Engineer: What surface does this minibinder cover? The target is the sugar transport-related sRNA regulator N-term from Thermoactinomycetaceae.

Target sequence: MNSIEHFLELRLHFQKVETHRSFEVSLEELAEILNCSTRNVRRLLKNMEKEGLVFWKPGGGRGRRSRLYFRCSLKKALLSHMEDLLRRGRYREAVDWIKREGLPAEVRDACFRKLLLEFSFPRIDWTDCIRMMEQSSGRFKPVLISSASGKWMIVEDGRSPAATPGRTRFSRMIKR

Starting binder: MKEIVKALREQAGDNSIQSVIVAVSMYVVQNGGNVSEETLKRLFRELLPDITDDKLEAAVFIVERLAEQALKQ

Backbone model:
Amino acid sequence: MNSIEHFLELRLHFQKVETHRSFEVSLEELAEILNCSTRNVRRLLKNMEKEGLVFWKPGGGRGRRSRLYFRCSLKKALLSHMEDLLRRGRYREAVDWIKREGLPAEVRDACFRKLLLEFSFPRIDWTDCIRMMEQSSGRFKPVLISSASGKWMIVEDGRSPAATPGRTRFSRMIKR
Amino acid sequence: MKEIVKALREQAGDNSIQSVIVAVSMYVVQNGGNVSEETLKRLFRELLPDITDDKLEAAVFIVERLAEQALKQ
């Protein structure tokens, strides 16, 4: 597990702690979260610090806890890591992060949208695709809307994409 | 299985992964979500014989999520 993945484990566990707000935490708590020894926690924190992910101030004495400071939000760090995984063709690992228990819905949706971009190449409006899947019993086919951008739209066979809000029920449903 | 693959190939219209994902997603929705992950993998391998295992896992996950969203709405 590299430094970004250790950071993501901590950032997810402490997701309610705002970015750039320091908090107290023991090395024992961090060791439990990262499933490693307290000696290894020190090494991992230093590595994350080198990569600009955290600031870490060790406790000054007995009874004093460390202070930890996240330099990156969960969303930003995970989307950056997702981008790296997808660029290297590591799709299963990217999917595993999207499935991660406890991930906020906003973050999970953003990661899923990034995965869709990898597979679609054009910017497909997947919300419209889902709506059309719900509302039609016919066959569906992607239709290129713009060859320059590679945009796609899902339509029933034999129908053109709606360009403006239609006065028919079907045109209105497609737009939504 | 052979009949399903033939119908999905016709529905997809081409062999792009995007068209296949859409066709398979529609199939799952039309079956009320009663399509196993094993069946999805078999469908993708028949429709896209050169698909890698990593891409297959992602394609199946995309289909499951798209169909789930469509069936909930």

Analyst: A largely hydrophobic patch around the target's Tyr91, Phe112, Leu115 and Phe119, met by binder helices 2 and 4. All structures and binding changes here come from prediction, not measurement. Each design modifies the template, meaning the best binder so far.

Engineer: Evaluate D54A+R65N: better binder, worse binder, or equivalent?

Analyst: A worse binder, as predicted. On helix 4, Ala54 still touches target Tyr91 and Asn65 target Phe112, but Arg65's salt bridge to target Asp109 disappears and the binder shifts. The lost charge pair is a plausible cause, though neither substitution is isolated.

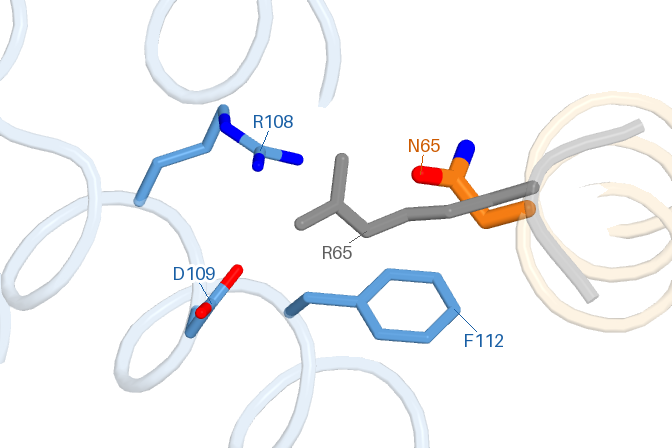
R65N near target Arg108, Asp109 and Phe112, with the old side chain gray, the new one orange and target residues blue. These views use one predicted model apiece and draw its polar contacts as dashes; some don't hold up in repeat predictions, and the text doesn't count them.

Engineer: Is V22T+A58L an upgrade over the template?

Analyst: No, it's a large predicted downgrade, with no reliable placement. In the template, Val22 on helix 2 touches target Trp126, and Ala58 on helix 4 sits against target Tyr91 and Phe119. Leucine may crowd those rings, while threonine adds polarity to a greasy contact.

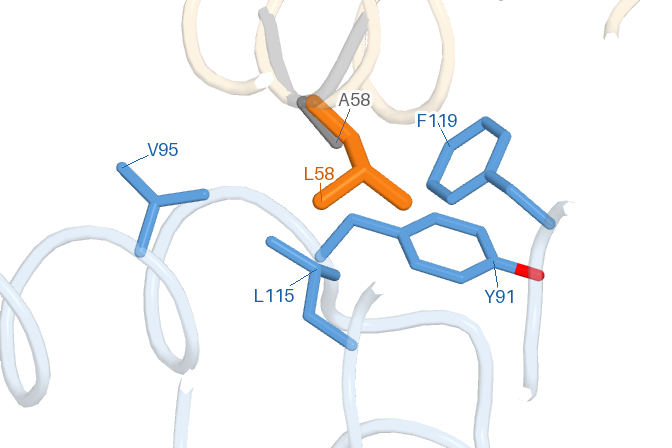
A58L, overlaid on the template's pose, near target Tyr91 and Phe119.

Engineer: How does A12V+Q18I+D54N+Q73Y alter the interaction?

Analyst: The modelled interaction is greatly diminished, and its geometry is uncertain. Binder Gln18, on helix 2, hydrogen-bonds to the backbone of target Phe119, which isoleucine's side chain cannot do. But the other substitutions, near target Lys141, Tyr91 and Glu134, could also contribute.

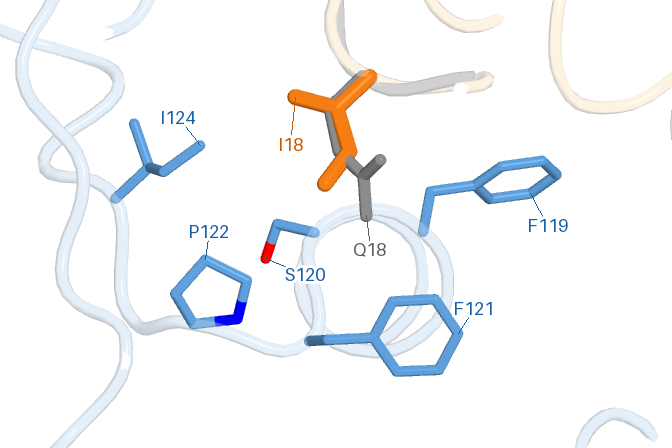
Q18I, overlaid on the template's pose, near target Phe119, Ser120 and Phe121.

Engineer: Does Q18P+A58L hurt or help binding?

Analyst: It hurts badly in the prediction, leaving no dependable pose. Proline removes the amide that bonds to target Phe119 and may distort helix 2. Leucine at binder position 58 again accompanies a large loss, hinting at limited room there.

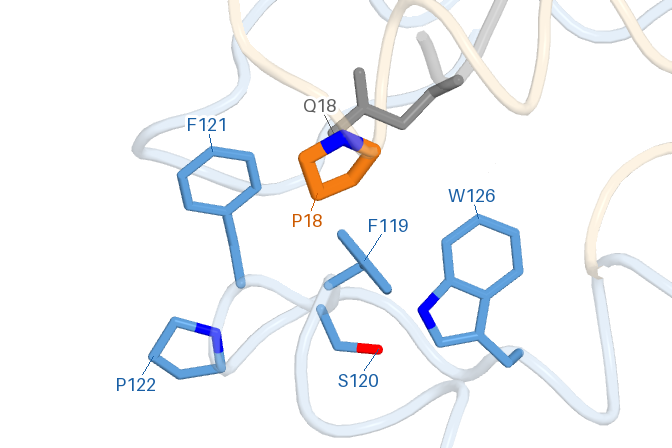
Q18P beside target Phe119, Phe121 and Trp126.

Engineer: Is Q11F+S25Y better, worse or equivalent?

Analyst: Equivalent in predicted binding. Binder Gln11 on helix 1 and Ser25 on helix 2 have little contact to begin with. Phe11 reaches target Leu144, Trp152, Phe170 and Met173, and Tyr25 meets target Pro142. However, the binder shifts and its Leu66 leaves target Ile130, so gains may be offset. The template stays.

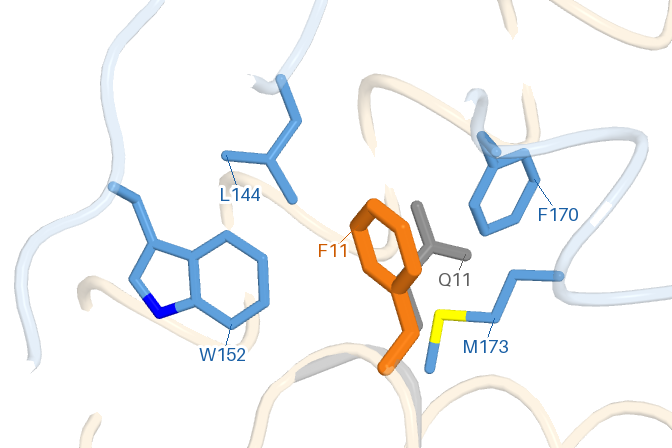
Q11F near target Leu144, Trp152 and Phe170, with the old binder overlaid on the new pose.

Engineer: Is D54H+L66K an upgrade?

Analyst: No, it's a steep computed downgrade, without a trustworthy pose. Leu66 on helix 4 normally nestles against target Phe112, Trp126 and Ile130. Putting lysine's charge among them is probably costly, although histidine beside target Tyr91 may share the blame.

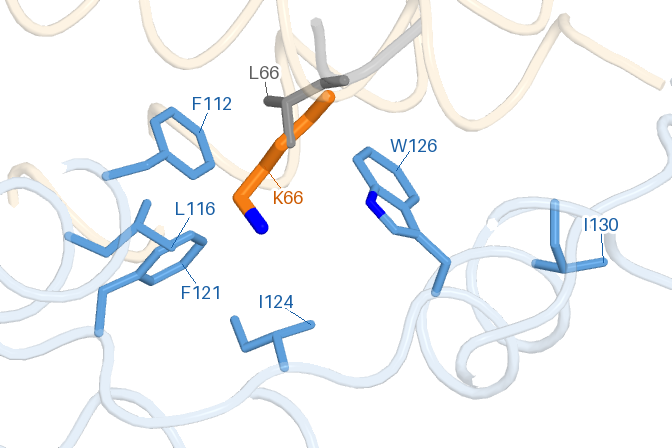
L66K among target Phe112, Trp126 and Ile130.

Engineer: State how D54E+E57A alters the interaction.

Analyst: The predicted interaction is enhanced, and this becomes the template. On helix 4, Glu54 keeps the contact with target Tyr91 and adds hydrogen bonds to the backbone of target Tyr91 and Arg92, plausibly through its longer reach. Ala57 rests against that arginine, which Glu57 only grazed. The binder also shifts, bringing its Ile21 onto target Phe121. Either substitution could drive the gain.

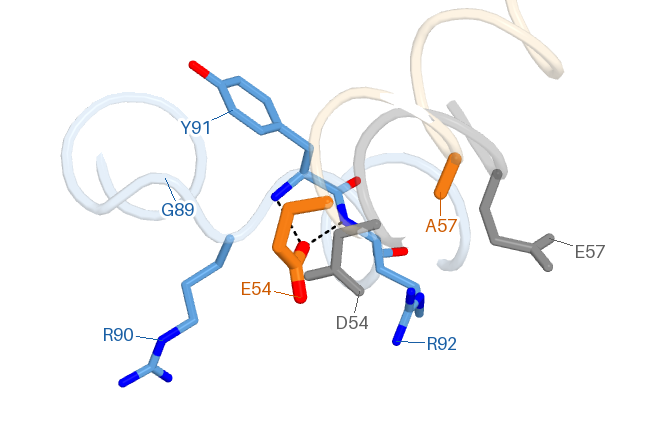
D54E+E57A beside target Arg90, Tyr91 and Arg92.

Engineer: Say whether D14E+Q30S+D53Y+A70R hurts or helps.

Analyst: Neither, by prediction, so none is kept. Binder positions 14, in a loop, and 30, on helix 2, make no lasting contact before or after. On helix 4, Tyr53 leans on target Arg92, while Arg70 loses alanine's faint touch on target Ile130. Binder Ile62 and Leu66 slip off target Phe112, perhaps cancelling any benefit.

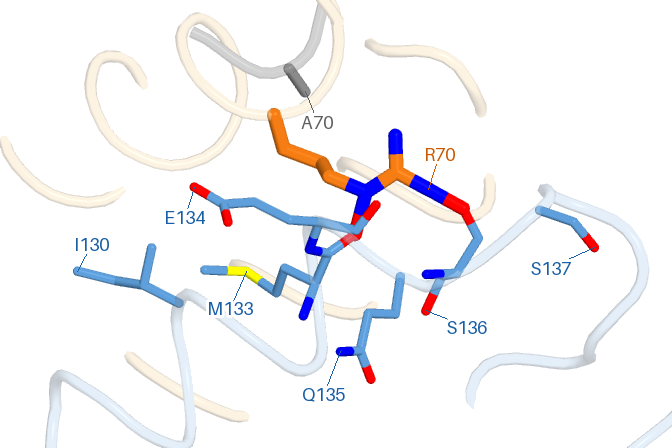
A70R near target Ile130, Met133 and Glu134.

Engineer: Evaluate Q30E+D53E against the template.

Analyst: Equivalent, as modelled, and the template stands. Binder Glu30 gains contact with target Phe170. Binder Glu53 forms a salt bridge and a backbone hydrogen bond with target Arg92, which Asp53 scarcely reached. These attractive contacts don't explain the unchanged result.

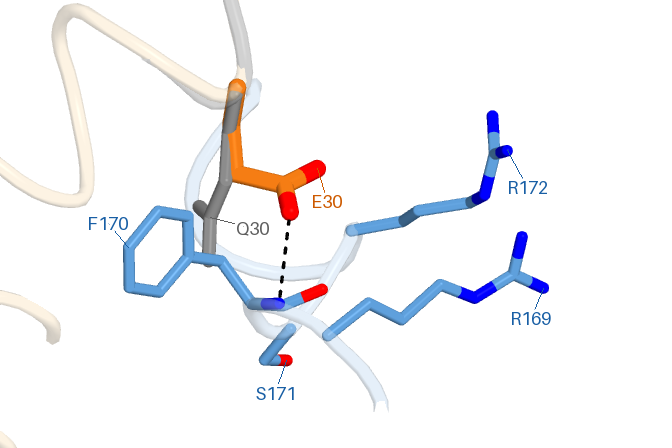
Q30E near target Arg169 and Phe170, with the old binder overlaid on the new pose.

Engineer: Is F61Q+R65E an upgrade for binding?

Analyst: No, it's a major predicted downgrade, with no convincing arrangement. Phe61 on helix 4 fits against target Val95, Ile98, Lys99, Phe112 and Leu115, and polar glutamine probably fills that site poorly. R65E also reverses a charge beside target Arg108 and Asp109, and this design cannot separate the two effects.

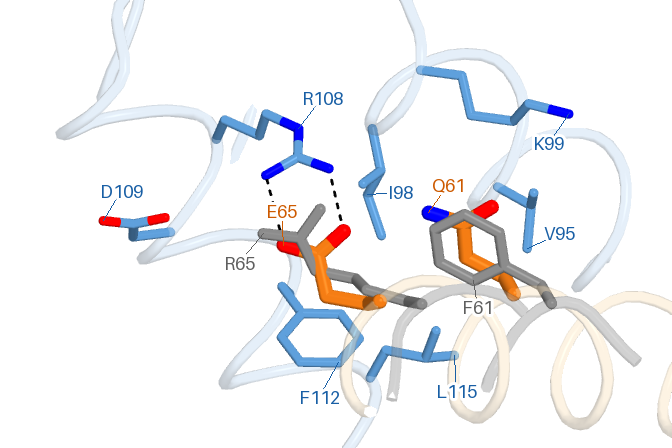
F61Q+R65E near target Val95, Ile98, Arg108, Asp109 and Phe112.

Engineer: What does R65A+L66I+Q69M+Q73N do to the interaction?

Analyst: The computed interaction is diminished. Binder Ala65 still touches target Phe112 but has no salt bridge to target Asp109. Binder Ile66 keeps target Trp126, yet it and binder Ile62 lose Phe112. Met69 on the same helix picks up target Ile130, apparently too little compensation, and the binder's last residue stays out of steady contact.

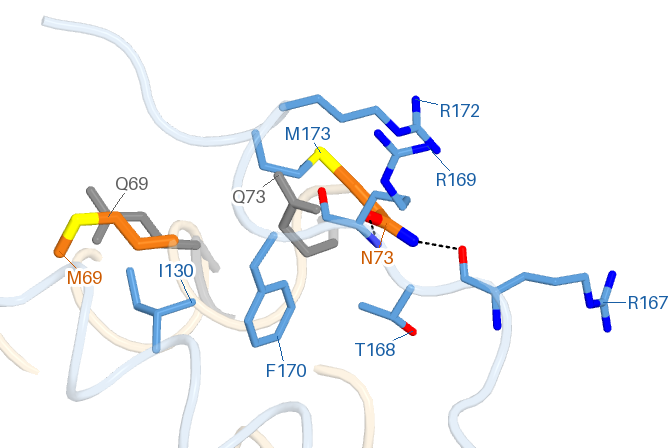
Q69M+Q73N with target Ile130, Arg169 and Phe170.

Engineer: Does E54L+F61W help or hurt?

Analyst: It is expected to hurt severely, and the binder has no clear placement. Leucine cannot reproduce binder Glu54's hydrogen bonds to the target backbone, and tryptophan may be too bulky for the site around target Val95 and Leu115. Either could be responsible.

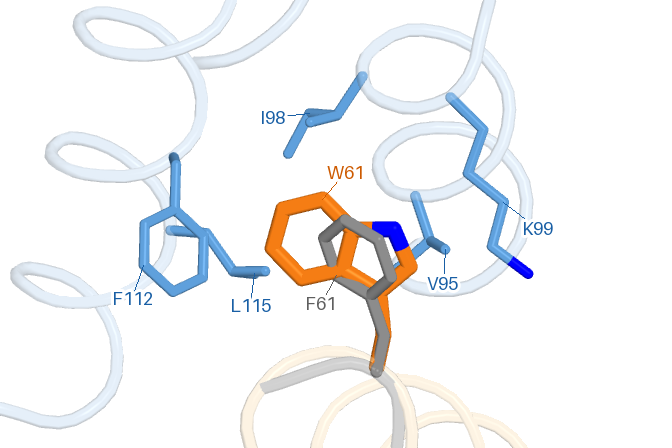
F61W, overlaid on the template's pose, among target Val95, Ile98, Phe112 and Leu115.

Engineer: Q18N+S19A+K55L+A57G: better, worse or equivalent?

Analyst: A far worse binder in the prediction, with its pose unresolved. Binder Ser19 has no steady partner, but Gln18 touches target Phe119, Phe121 and Trp152, Lys55 touches target Tyr91, and Ala57 touches target Arg92. Asparagine shortens the reach, leucine changes the packing, and glycine may loosen helix 4. Their shares are unknown.

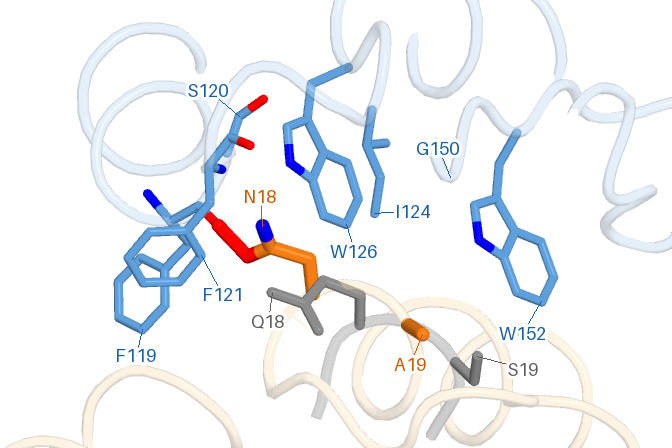
Q18N+S19A near target Phe119, Phe121 and Trp152.

Engineer: Is Q18K+Q30E+N31Q+R65E an upgrade over the template?

Analyst: Yes, it's a predicted upgrade, and all four substitutions carry forward. Binder Arg65 paired with target Asp109 but lay close to the like charge of target Arg108. Glu65 pairs with Arg108 instead and still touches target Phe112, plausibly turning repulsion into attraction. That also points to F61Q as the likelier problem in F61Q+R65E.

In the shifted pose, binder Lys18 lies against target Ser120 and Phe121, so the old hydrogen bond to target Phe119 appears dispensable here. Binder Glu30 reaches target Ile174, while position 31 still lacks a steady partner. No substitution earns sole credit.

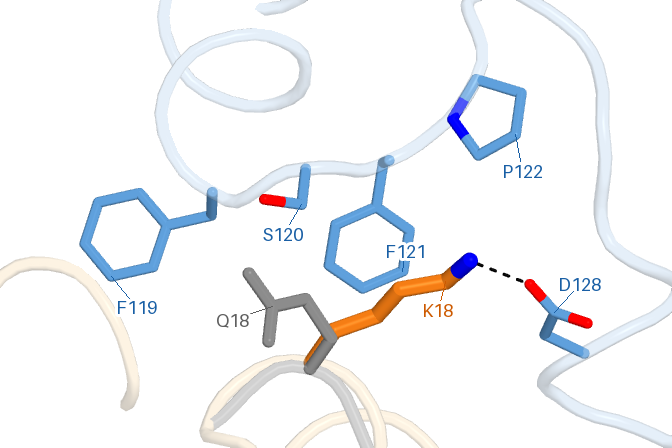
Q18K near target Phe119, Ser120 and Phe121, with the old binder overlaid on the new pose.

Engineer: State how K18Q+V22L+E65R+Q69E changes the interaction.

Analyst: The predicted interaction is diminished, so the template stays. Binder Arg65 touches target Phe112 but now forms no salt bridge, and Gln18 keeps only target Phe121. Binder Leu22 gains target Trp152, while Glu69 loses that ring and merely brushes target Met133. The missing charge pair fits the earlier losses with asparagine and alanine at 65, though other substitutions accompany each.

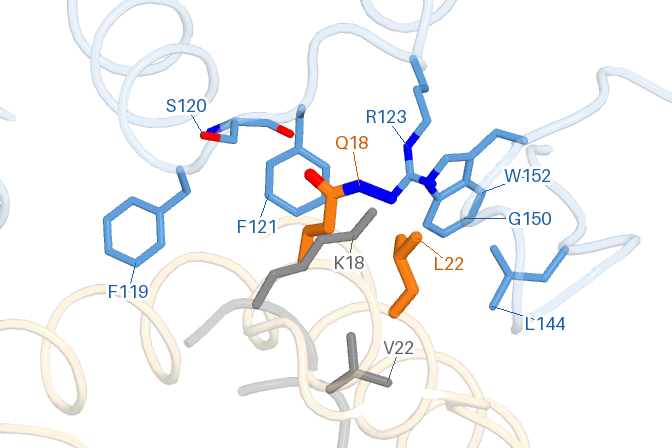
K18Q+V22L near target Ser120, Phe121 and Trp152.

Engineer: Which design is best overall?

Analyst: The one carrying Q18K+Q30E+N31Q+D54E+E57A+R65E. It is predicted to bind far better than the start, with a confidently modelled interface.

Final sequence: MKEIVKALREQAGDNSIKSVIVAVSMYVVEQGGNVSEETLKRLFRELLPDITDEKLAAAVFIVEELAEQALKQ

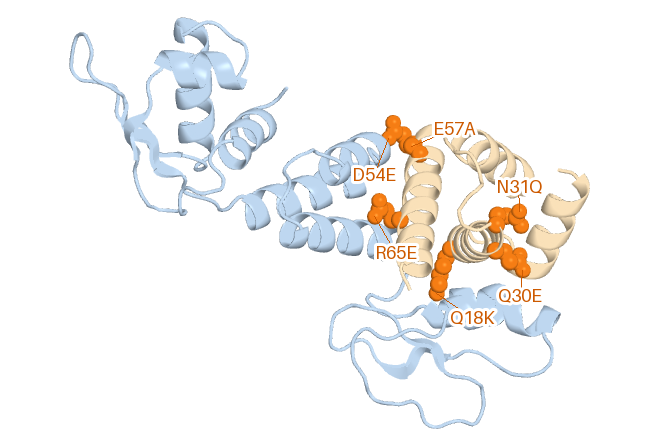
The final complex, with the target pale blue, the binder pale orange and side chains that differ from the start as orange spheres.

Engineer: What does this target want from a binder?

Analyst: The predictions favor a hydrophobic center: binder Ile17, Ile21 and Val22 over target Phe119 and Phe121, with binder Ala58, Phe61, Ile62 and Leu66 along the patch containing target Tyr91, Phe112 and Leu115. Around it, they favor binder Glu54 reaching the target backbone, a small Ala57 against target Arg92, and a salt bridge from position 65, which in the best design joins glutamate to target Arg108. Long, polar lysine or glutamine suits binder position 18.

Because substitutions come in groups, these preferences are inferences. The predictions argue against extra bulk at binder position 58, a polar or larger residue at 61, a charge at 66 and an uncharged residue at 65. Extra contacts at the rim, as from positions 11, 25 and 53, bring no clear predicted gain.